User: The target is a DUF4258 domain-containing protein from the Parcubacteria group.

Target sequence: MFFKYPQNDQRFIWTRHAIEKMKYYGLSEQKLRKLFYKHKREEEGIAPATIAIMNTVGSSKRPTEIWLMYQLTKDQKVKIITAWRYPGVSKKQEIPIPDDIMLTLQK

Starting minibinder: SEEEIEELAEEMKELAKELLRMMRSGEDVDPKEEEEVARKLLKIAKKMFKRIFDDDDDDDDEFFSPEAPDLLILALLLLWRYRRRQ

Predicted structure:
């Protein structure tokens, strides 16, 4: 299946890193745009003006979370920093760490 | 600039490993030592965030290797988890 690259516009800026994670996790531009406008959780990030948001997908038997981290720019754009899937339901008050980046500590 | 990002990434990786070990060790860790590691990691992570993601600079910093942004995101999420537990 071919990956459709997201296009920057007046509202959204897609970083190269985010695009690589979208390819890795099979996350479309449309899914992430939908997540931005409708989500279950919103958390302030550590880096300035960053926010992480989440919504659930999948069935009640196999729930999956989709996470998006973005930064609000000075000119009011949404810069997409990264995105990932988390299999299962994360604990409230926690932000799950993507499995693929956890592996970077083992190298 | 690529070399600078790689050096920051290596230092960040070691601090992230140390913070993760301290958080897993629980009560056996001096809270002041854990906070100092977190403070150092935060300082480097903020610097790297500006280098990798900040569009306000006139210079176009290339995305050098996929490892550096991954380590940055890891560091930010570990710091988030640390903040929550305080």
């Amino acid at each position: 299946m071919f990956f459709k690259y997201p296009q920057n516009d007046q509202r959204f800026i897609w970083t190269r890193h985010a695009i690589e994670k979208m390819k890795y996790y099979g996350l479309s531009e449309q899914k992430l745009r939908k997540l931005f406008y409708k989500h279950k959780r919103e958390e302030e990030g550590i880096a300035p003006a960053t926010i992480a948001i989440m919504n659930t997908v999948g069935s009640s038997k196999r729930p999956t979370e989709i996470w998006l981290m973005y930064q609000l720019t000075k000119d009011q754009k949404v810069k997409i920093i990264t995105a990932w899937r988390y299999p299962g339901v994360s604990k409230k008050q926690e932000i799950p760490i993507p499995d693929d980046i956890m592996l970077t500590l083992q190298k | 600039s690529e070399e600078e990002i790689e050096e920051l990434a290596e230092e960040m990786k070691e601090l992230a490993k140390e913070l993760l070990r301290m958080m897993r060790s629980g009560e056996d860790v001096d809270p002041k030592e854990e906070e100092e590691v977190a403070r150092k990691l935060l300082k480097i992570a903020k610097k790297m965030f500006k280098r990798i993601f900040d569009d306000d600079d006139d210079d176009d910093d290339e995305f050098f290797s996929p490892e550096a942004p991954d380590l940055l995101i890891l560091a930010l999420l570990l710091l988030w988890r640390y903040r929550r537990r305080q």

Advisor: All structures and binding outcomes here are computed predictions, not measurements.

User: What's the likely effect of the binder mutations Lys13→Asn and Phe53→Ser?

Advisor: Likely a large loss in binding. Ser53 trades phenylalanine's packing against target Thr15, His17 and Ile81 for a hydrogen bond to Gln71. Asn13 loses lysine's bonds to the target backbone at Thr104 and Lys107. Either mutation could be responsible.

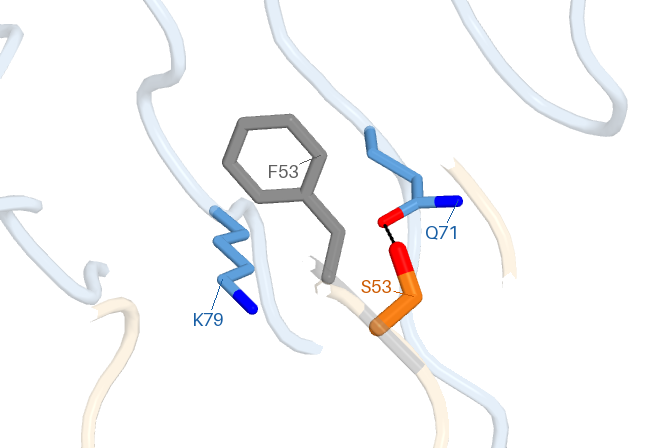
Phe53→Ser near target Gln71 and Lys79, with the old binder overlaid on the new pose (old side chain gray, new orange, target blue). Throughout, dashed lines are the polar contacts of just the one model drawn; the text counts only contacts that most of the models share.

User: Is binding lost with Phe53→Leu, Asp70→Asn and Leu79→Gln?

Advisor: No, it's predicted to be preserved, and the starting design remains the parent. Leu53 still meets target Ile81, and Asn70 replaces the salt bridge to target Lys21 with a hydrogen bond. Gln79 lets go of target Ile46.

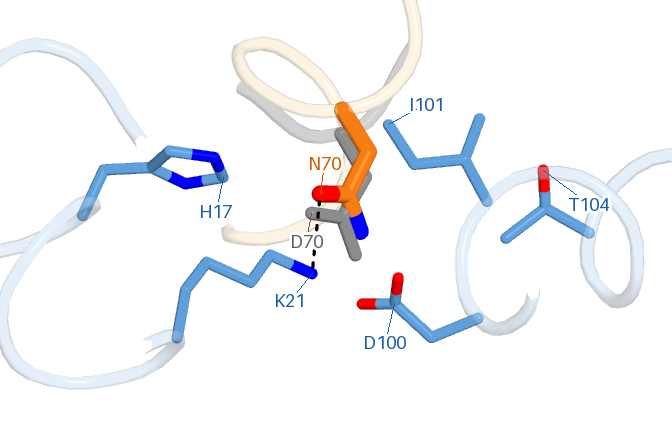
Asp70→Asn near target His17, Lys21 and Ile101.

User: How does Trp80→Arg with Arg84→Lys fare against the parent?

Advisor: It fares better in the prediction and becomes the parent. Like tryptophan, Arg80 lies against target Ile46 and Ile95, but it adds a salt bridge to Glu43 and hydrogen bonds to the Glu44 and Gln93 backbones. It seems to take over polar duties from binder position 84, where lysine only grazes target Gln93.

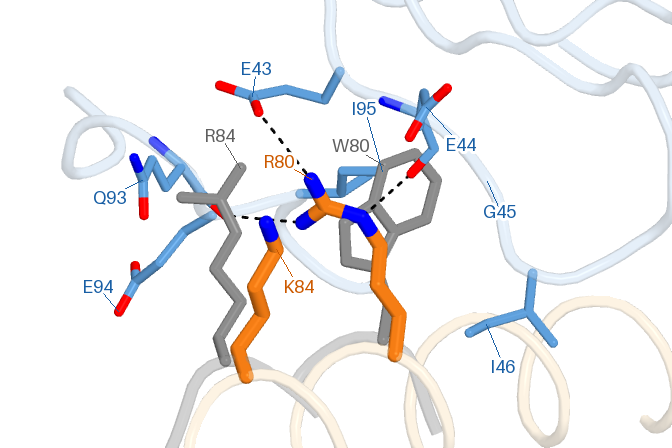
Trp80→Arg and Arg84→Lys near target Glu43, Glu44 and Gln93.

User: Would Asp61→Glu and Leu74→Val make the binder hold on more firmly?

Advisor: No, the modelled grip is about as firm as before. Val74 exchanges target Ile97 for Met102, staying on the same hydrophobic patch. Neither acid at binder position 61 makes a lasting contact.

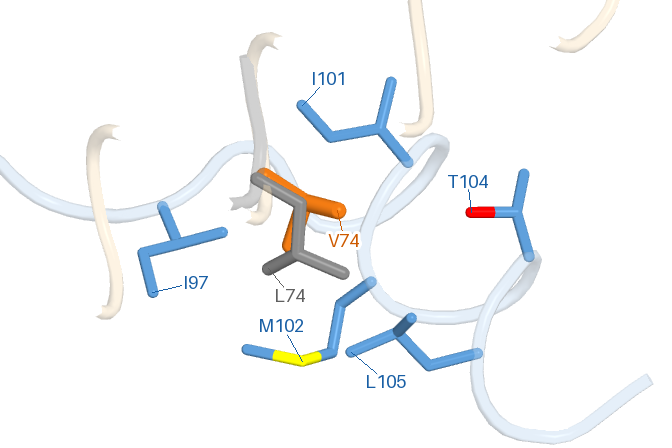
Leu74→Val near target Ile97, Ile101 and Met102.

User: Is the variant with Leu42→Lys, Leu71→Met and Leu76→Pro worse at binding?

Advisor: Yes, it's predicted to be far worse. Pro76 loses target Ala47, Met71 loses target Thr104, and position 42 remains peripheral. Proline may distort the binder's fourth helix, which carries much of the interface, though this trial doesn't isolate it.

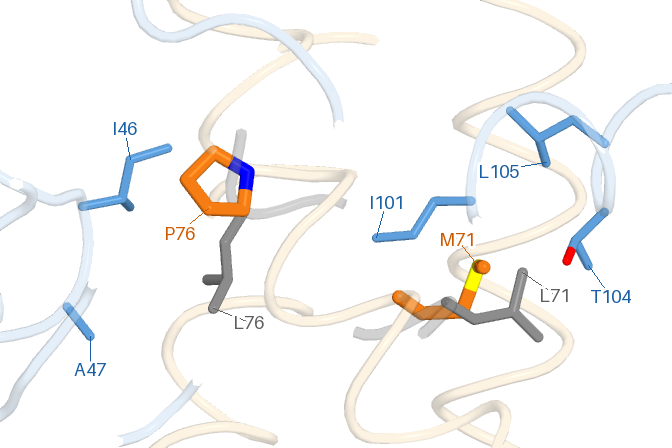
Leu76→Pro and Leu71→Met near target Ile46, Ala47 and Thr104.

User: Do Leu71→Ile, Leu76→Arg and Arg81→Ala push affinity up or down?

Advisor: Down, as computed. Ala81 no longer reaches target Ile97, and Ile71 only brushes target Thr104. Arg76 gains a hydrogen bond to the backbone of target Ile46, but its charge may suit that nonpolar spot poorly.

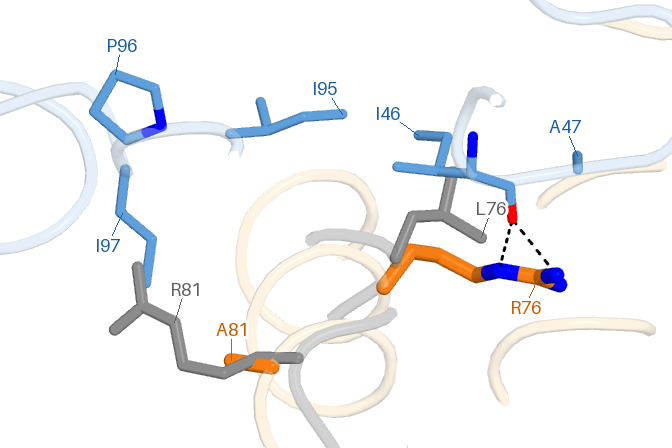
Leu76→Arg and Arg81→Ala near target Ile46, Ala47 and Ile97.

User: What should I expect from Phe49→Met, Phe53→Asn and Ile73→Thr?

Advisor: Likely a large drop in binding. In the parent, both phenylalanines cover target Ile81 and its surroundings, while Ile73 meets target Thr82 and Ile101. Lost hydrophobic bulk is a plausible cause, but the variant can't be placed reliably, so its contacts are unknown.

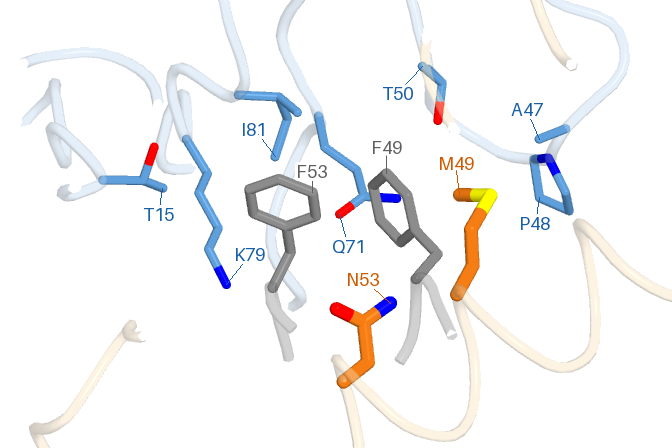
Phe49→Met and Phe53→Asn with target Thr15, Ala47 and Ile81.

User: Does binding suffer with Asp54→Gly and Asp55→Glu?

Advisor: No, it's expected to hold steady. Both aspartates only skim target Lys79. Glu55 reaches target Thr73 and the Lys74 backbone, without evident benefit.

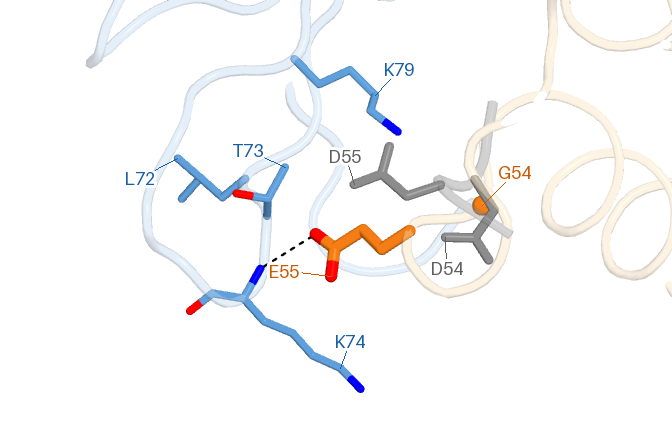
Asp54→Gly and Asp55→Glu near target Thr73, Lys74 and Lys79.

User: How does the combination of Leu71→Ile, Arg80→His and Lys84→Arg compare with the parent?

Advisor: It's predicted to fare about equally. His80 keeps the packing against target Ile46 and Ile95 but drops arginine's polar bonds. Possibly compensating, Arg84 bonds to the backbone of target Gln93, and binder Arg81 pairs with target Glu94. Ile71 loosens from target Thr104.

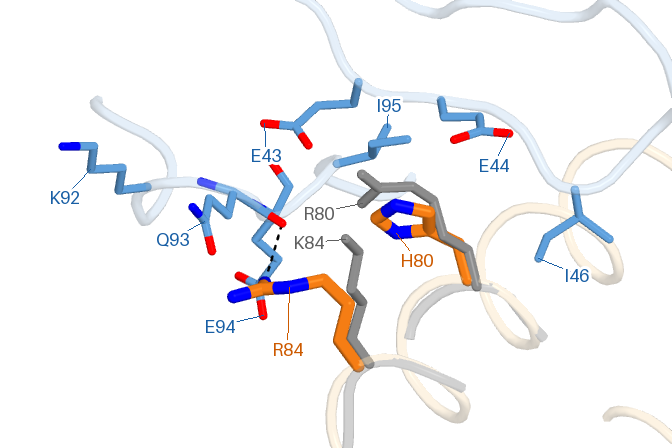
Arg80→His and Lys84→Arg near target Ile46, Gln93 and Ile95.

User: With Lys13→Glu and Arg80→Tyr, would the grip be firmer?

Advisor: No, about as firm, by prediction. Tyr80 hydrogen-bonds to target Glu43 and still covers Ile46 and Ile95. Glu13 gives up lysine's contacts, suggesting that Phe53→Ser was the costlier mutation in the first trial.

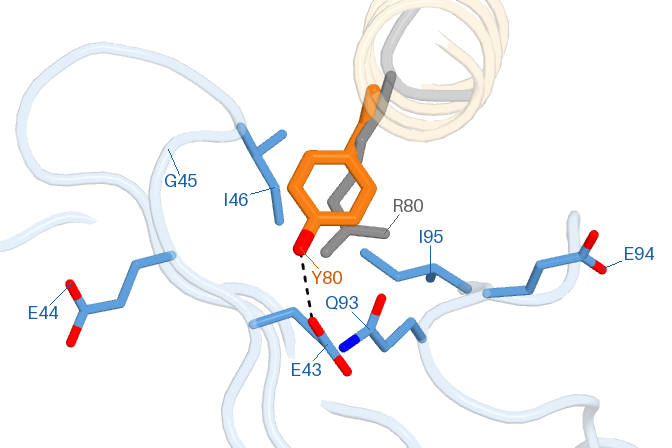
Arg80→Tyr near target Glu43, Ile46 and Ile95.

User: Is Leu74→Ala with Arg80→Asn worse than the parent?

Advisor: Yes, modelled binding is worse. Ala74 loses target Ile97. Asn80 keeps only the bond to the backbone of target Glu44, leaving Ile46 and Ile95. Both replacements may be too short to fill their sites.

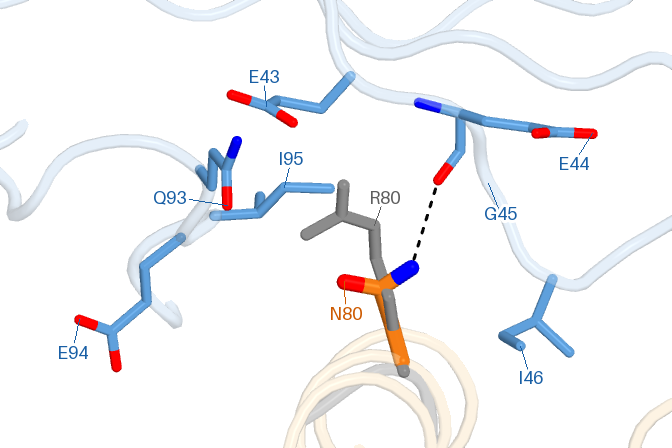
Arg80→Asn near target Glu44, Ile46 and Ile95.

User: Which way do Asp70→Val and Arg80→Trp move affinity?

Advisor: Down, according to the prediction. Val70 cannot form the salt bridge to target Lys21. Trp80 packs broadly but lacks arginine's bonds to target Glu43, Glu44 and Gln93. The polar losses probably matter, even though binder Lys84 picks up target Glu43.

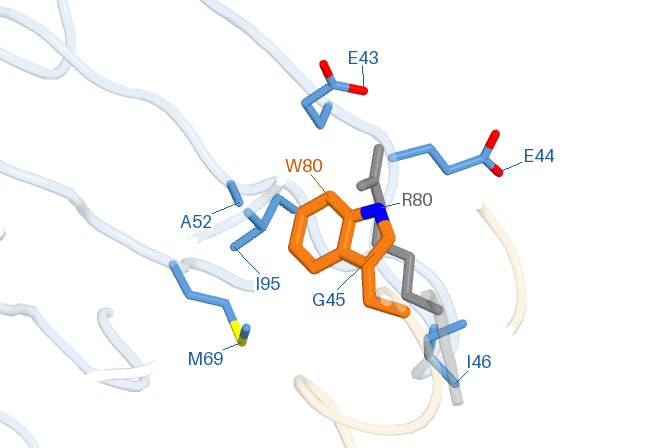
Arg80→Trp near target Glu43, Ile46 and Ala52.

User: What's the likely result of Lys46→Leu, Asp61→Glu and Pro69→Ile?

Advisor: Likely a gain in binding, and this becomes the parent. Two previously idle positions engage: Leu46 rests on target Ala47, while Glu61 lies against target Thr15 and Arg16 and hydrogen-bonds to the Arg16 and His17 backbones. Ile69 keeps proline's contact with target His17, and binder Glu62 gains a salt bridge to target Arg16. Glu61 found no steady partner earlier, so its role probably depends on the accompanying mutations.

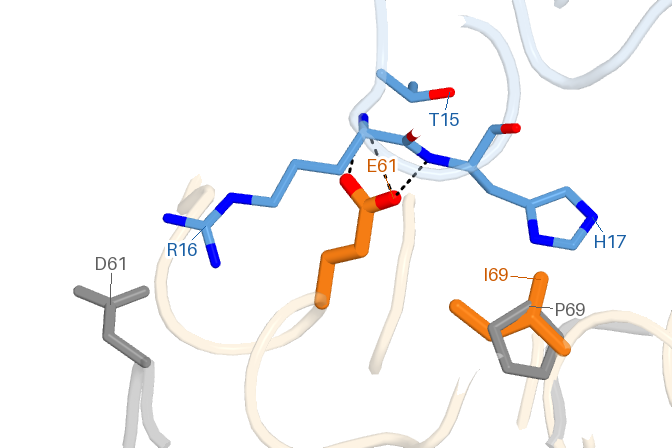
Asp61→Glu and Pro69→Ile near target Thr15, Arg16 and His17, with the old binder overlaid on the new pose.

User: Is binding lost with Phe53→Met, Leu77→Trp and Leu79→Phe?

Advisor: Yes, predicted binding declines sharply. Trp77 touches more of the target than leucine but loses target Met69, perhaps because it is too bulky to sit in the same way. Met53 loses target Thr15 and Lys79, Phe79 finds no partner, and the salt bridge to target Arg16 disappears.

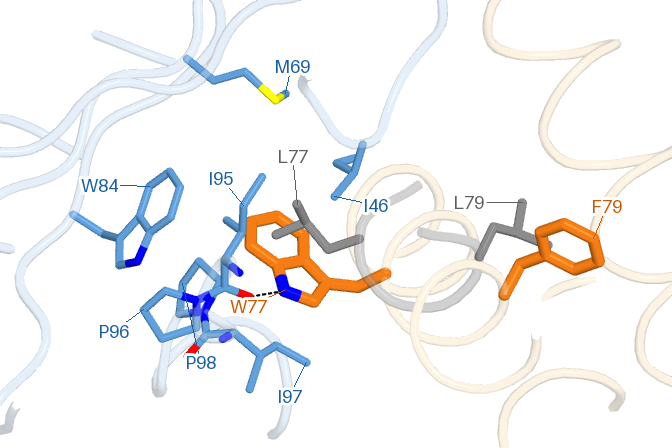
Leu77→Trp and Leu79→Phe near target Ile46, Met69 and Trp84.

User: Briefly, how does Ile69→Val with Arg80→His fare?

Advisor: About equally, as modelled. Val69 still touches target His17. His80 loses the salt bridge to target Glu43 but retains Ile46, Ile95 and the Glu44 backbone bond. Binder Arg81 again pairs with target Glu94.

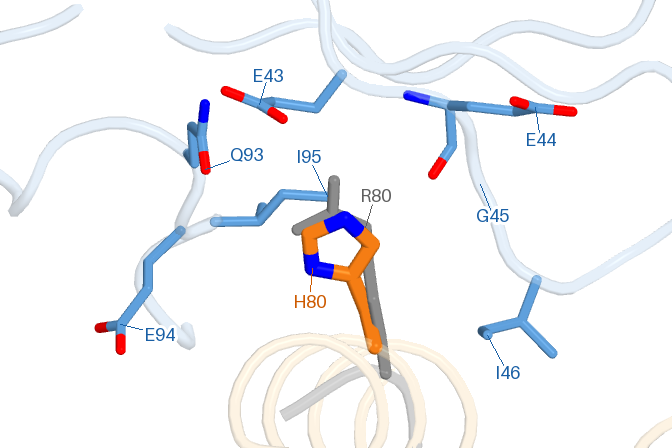
Arg80→His near target Glu44, Ile46 and Ile95.

User: Would Leu46→His and Ile73→Thr tighten the hold?

Advisor: No, the computed hold is less firm. His46 leaves target Ala47, and Thr73 keeps target Ile101 but loses His17 and Thr82. Both mutations put polar groups where hydrophobic packing seems useful.

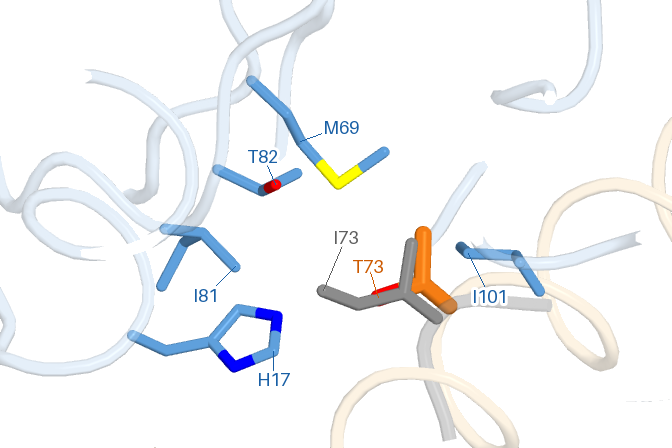
Ile73→Thr near target His17, Thr82 and Ile101.

User: Is a variant with Lys17→Arg, Leu71→Ile and Lys84→Gln a worse binder?

Advisor: No, it's predicted to be comparable. Arg17 and Gln84 add hydrogen bonds to the target backbone at Leu105 and Gln93, respectively, and Ile71 settles against target Thr104. These contacts may be too exposed to add much.

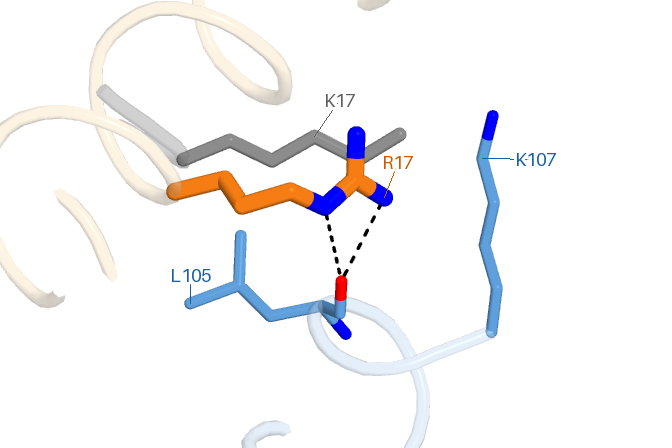
Lys17→Arg near target Leu105 and Lys107.

User: Do Leu74→Val and Lys84→Gln raise or lower affinity?

Advisor: Neither, the prediction suggests. Val74 loses target Met102 but keeps Ile97, Ile101 and Leu105, apparently enough packing. Gln84 again bonds to the backbone of target Gln93.

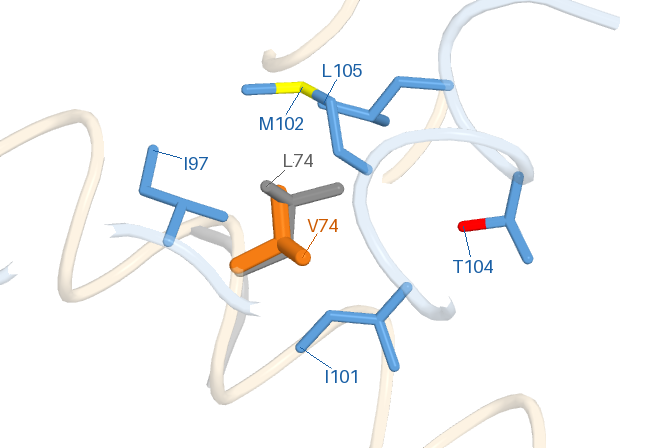
Leu74→Val near target Ile97, Ile101 and Leu105.

User: Which design is best overall?

Advisor: The current parent, predicted to bind better than the start. It carries Lys46→Leu, Asp61→Glu, Pro69→Ile, Trp80→Arg and Arg84→Lys.

Final sequence: SEEEIEELAEEMKELAKELLRMMRSGEDVDPKEEEEVARKLLKIALKMFKRIFDDDDDDDEEFFSPEAIDLLILALLLLRRYRKRQ

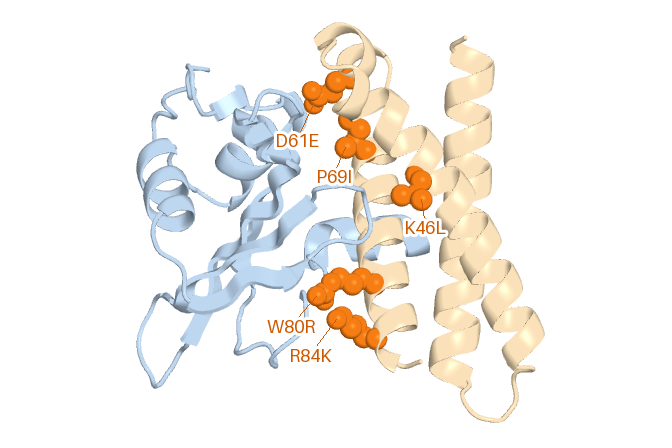
The final complex, with the target pale blue, the binder pale orange and the changed side chains as orange spheres.

User: What does this target want from a binder?

Advisor: The predictions favor a hydrophobic face with polar anchors, though mutations came in groups, so individual roles are inferred. Binder Leu46, Phe49 and Phe53 cover the target around Ala47 and Ile81. Binder Ile73, Leu74, Leu76 and Leu77 cover target Ile46, Met69 and the stretch from Ile95 to Leu105. Leucine is tolerated at binder position 53, and valine at 69 and 74.

Binder position 80 favors a side chain that reaches target Ile46 and Ile95 and offers a polar group: arginine, with histidine and tyrosine comparable in the combinations tried. Aspartate or asparagine at 70 suits target Lys21, and glutamates at 61 and 62 can engage the target around Arg16.

The predictions argue against small polar residues at binder positions 53, 73 and 80, valine at 70, alanine at 74, proline or arginine at 76, and tryptophan at 77.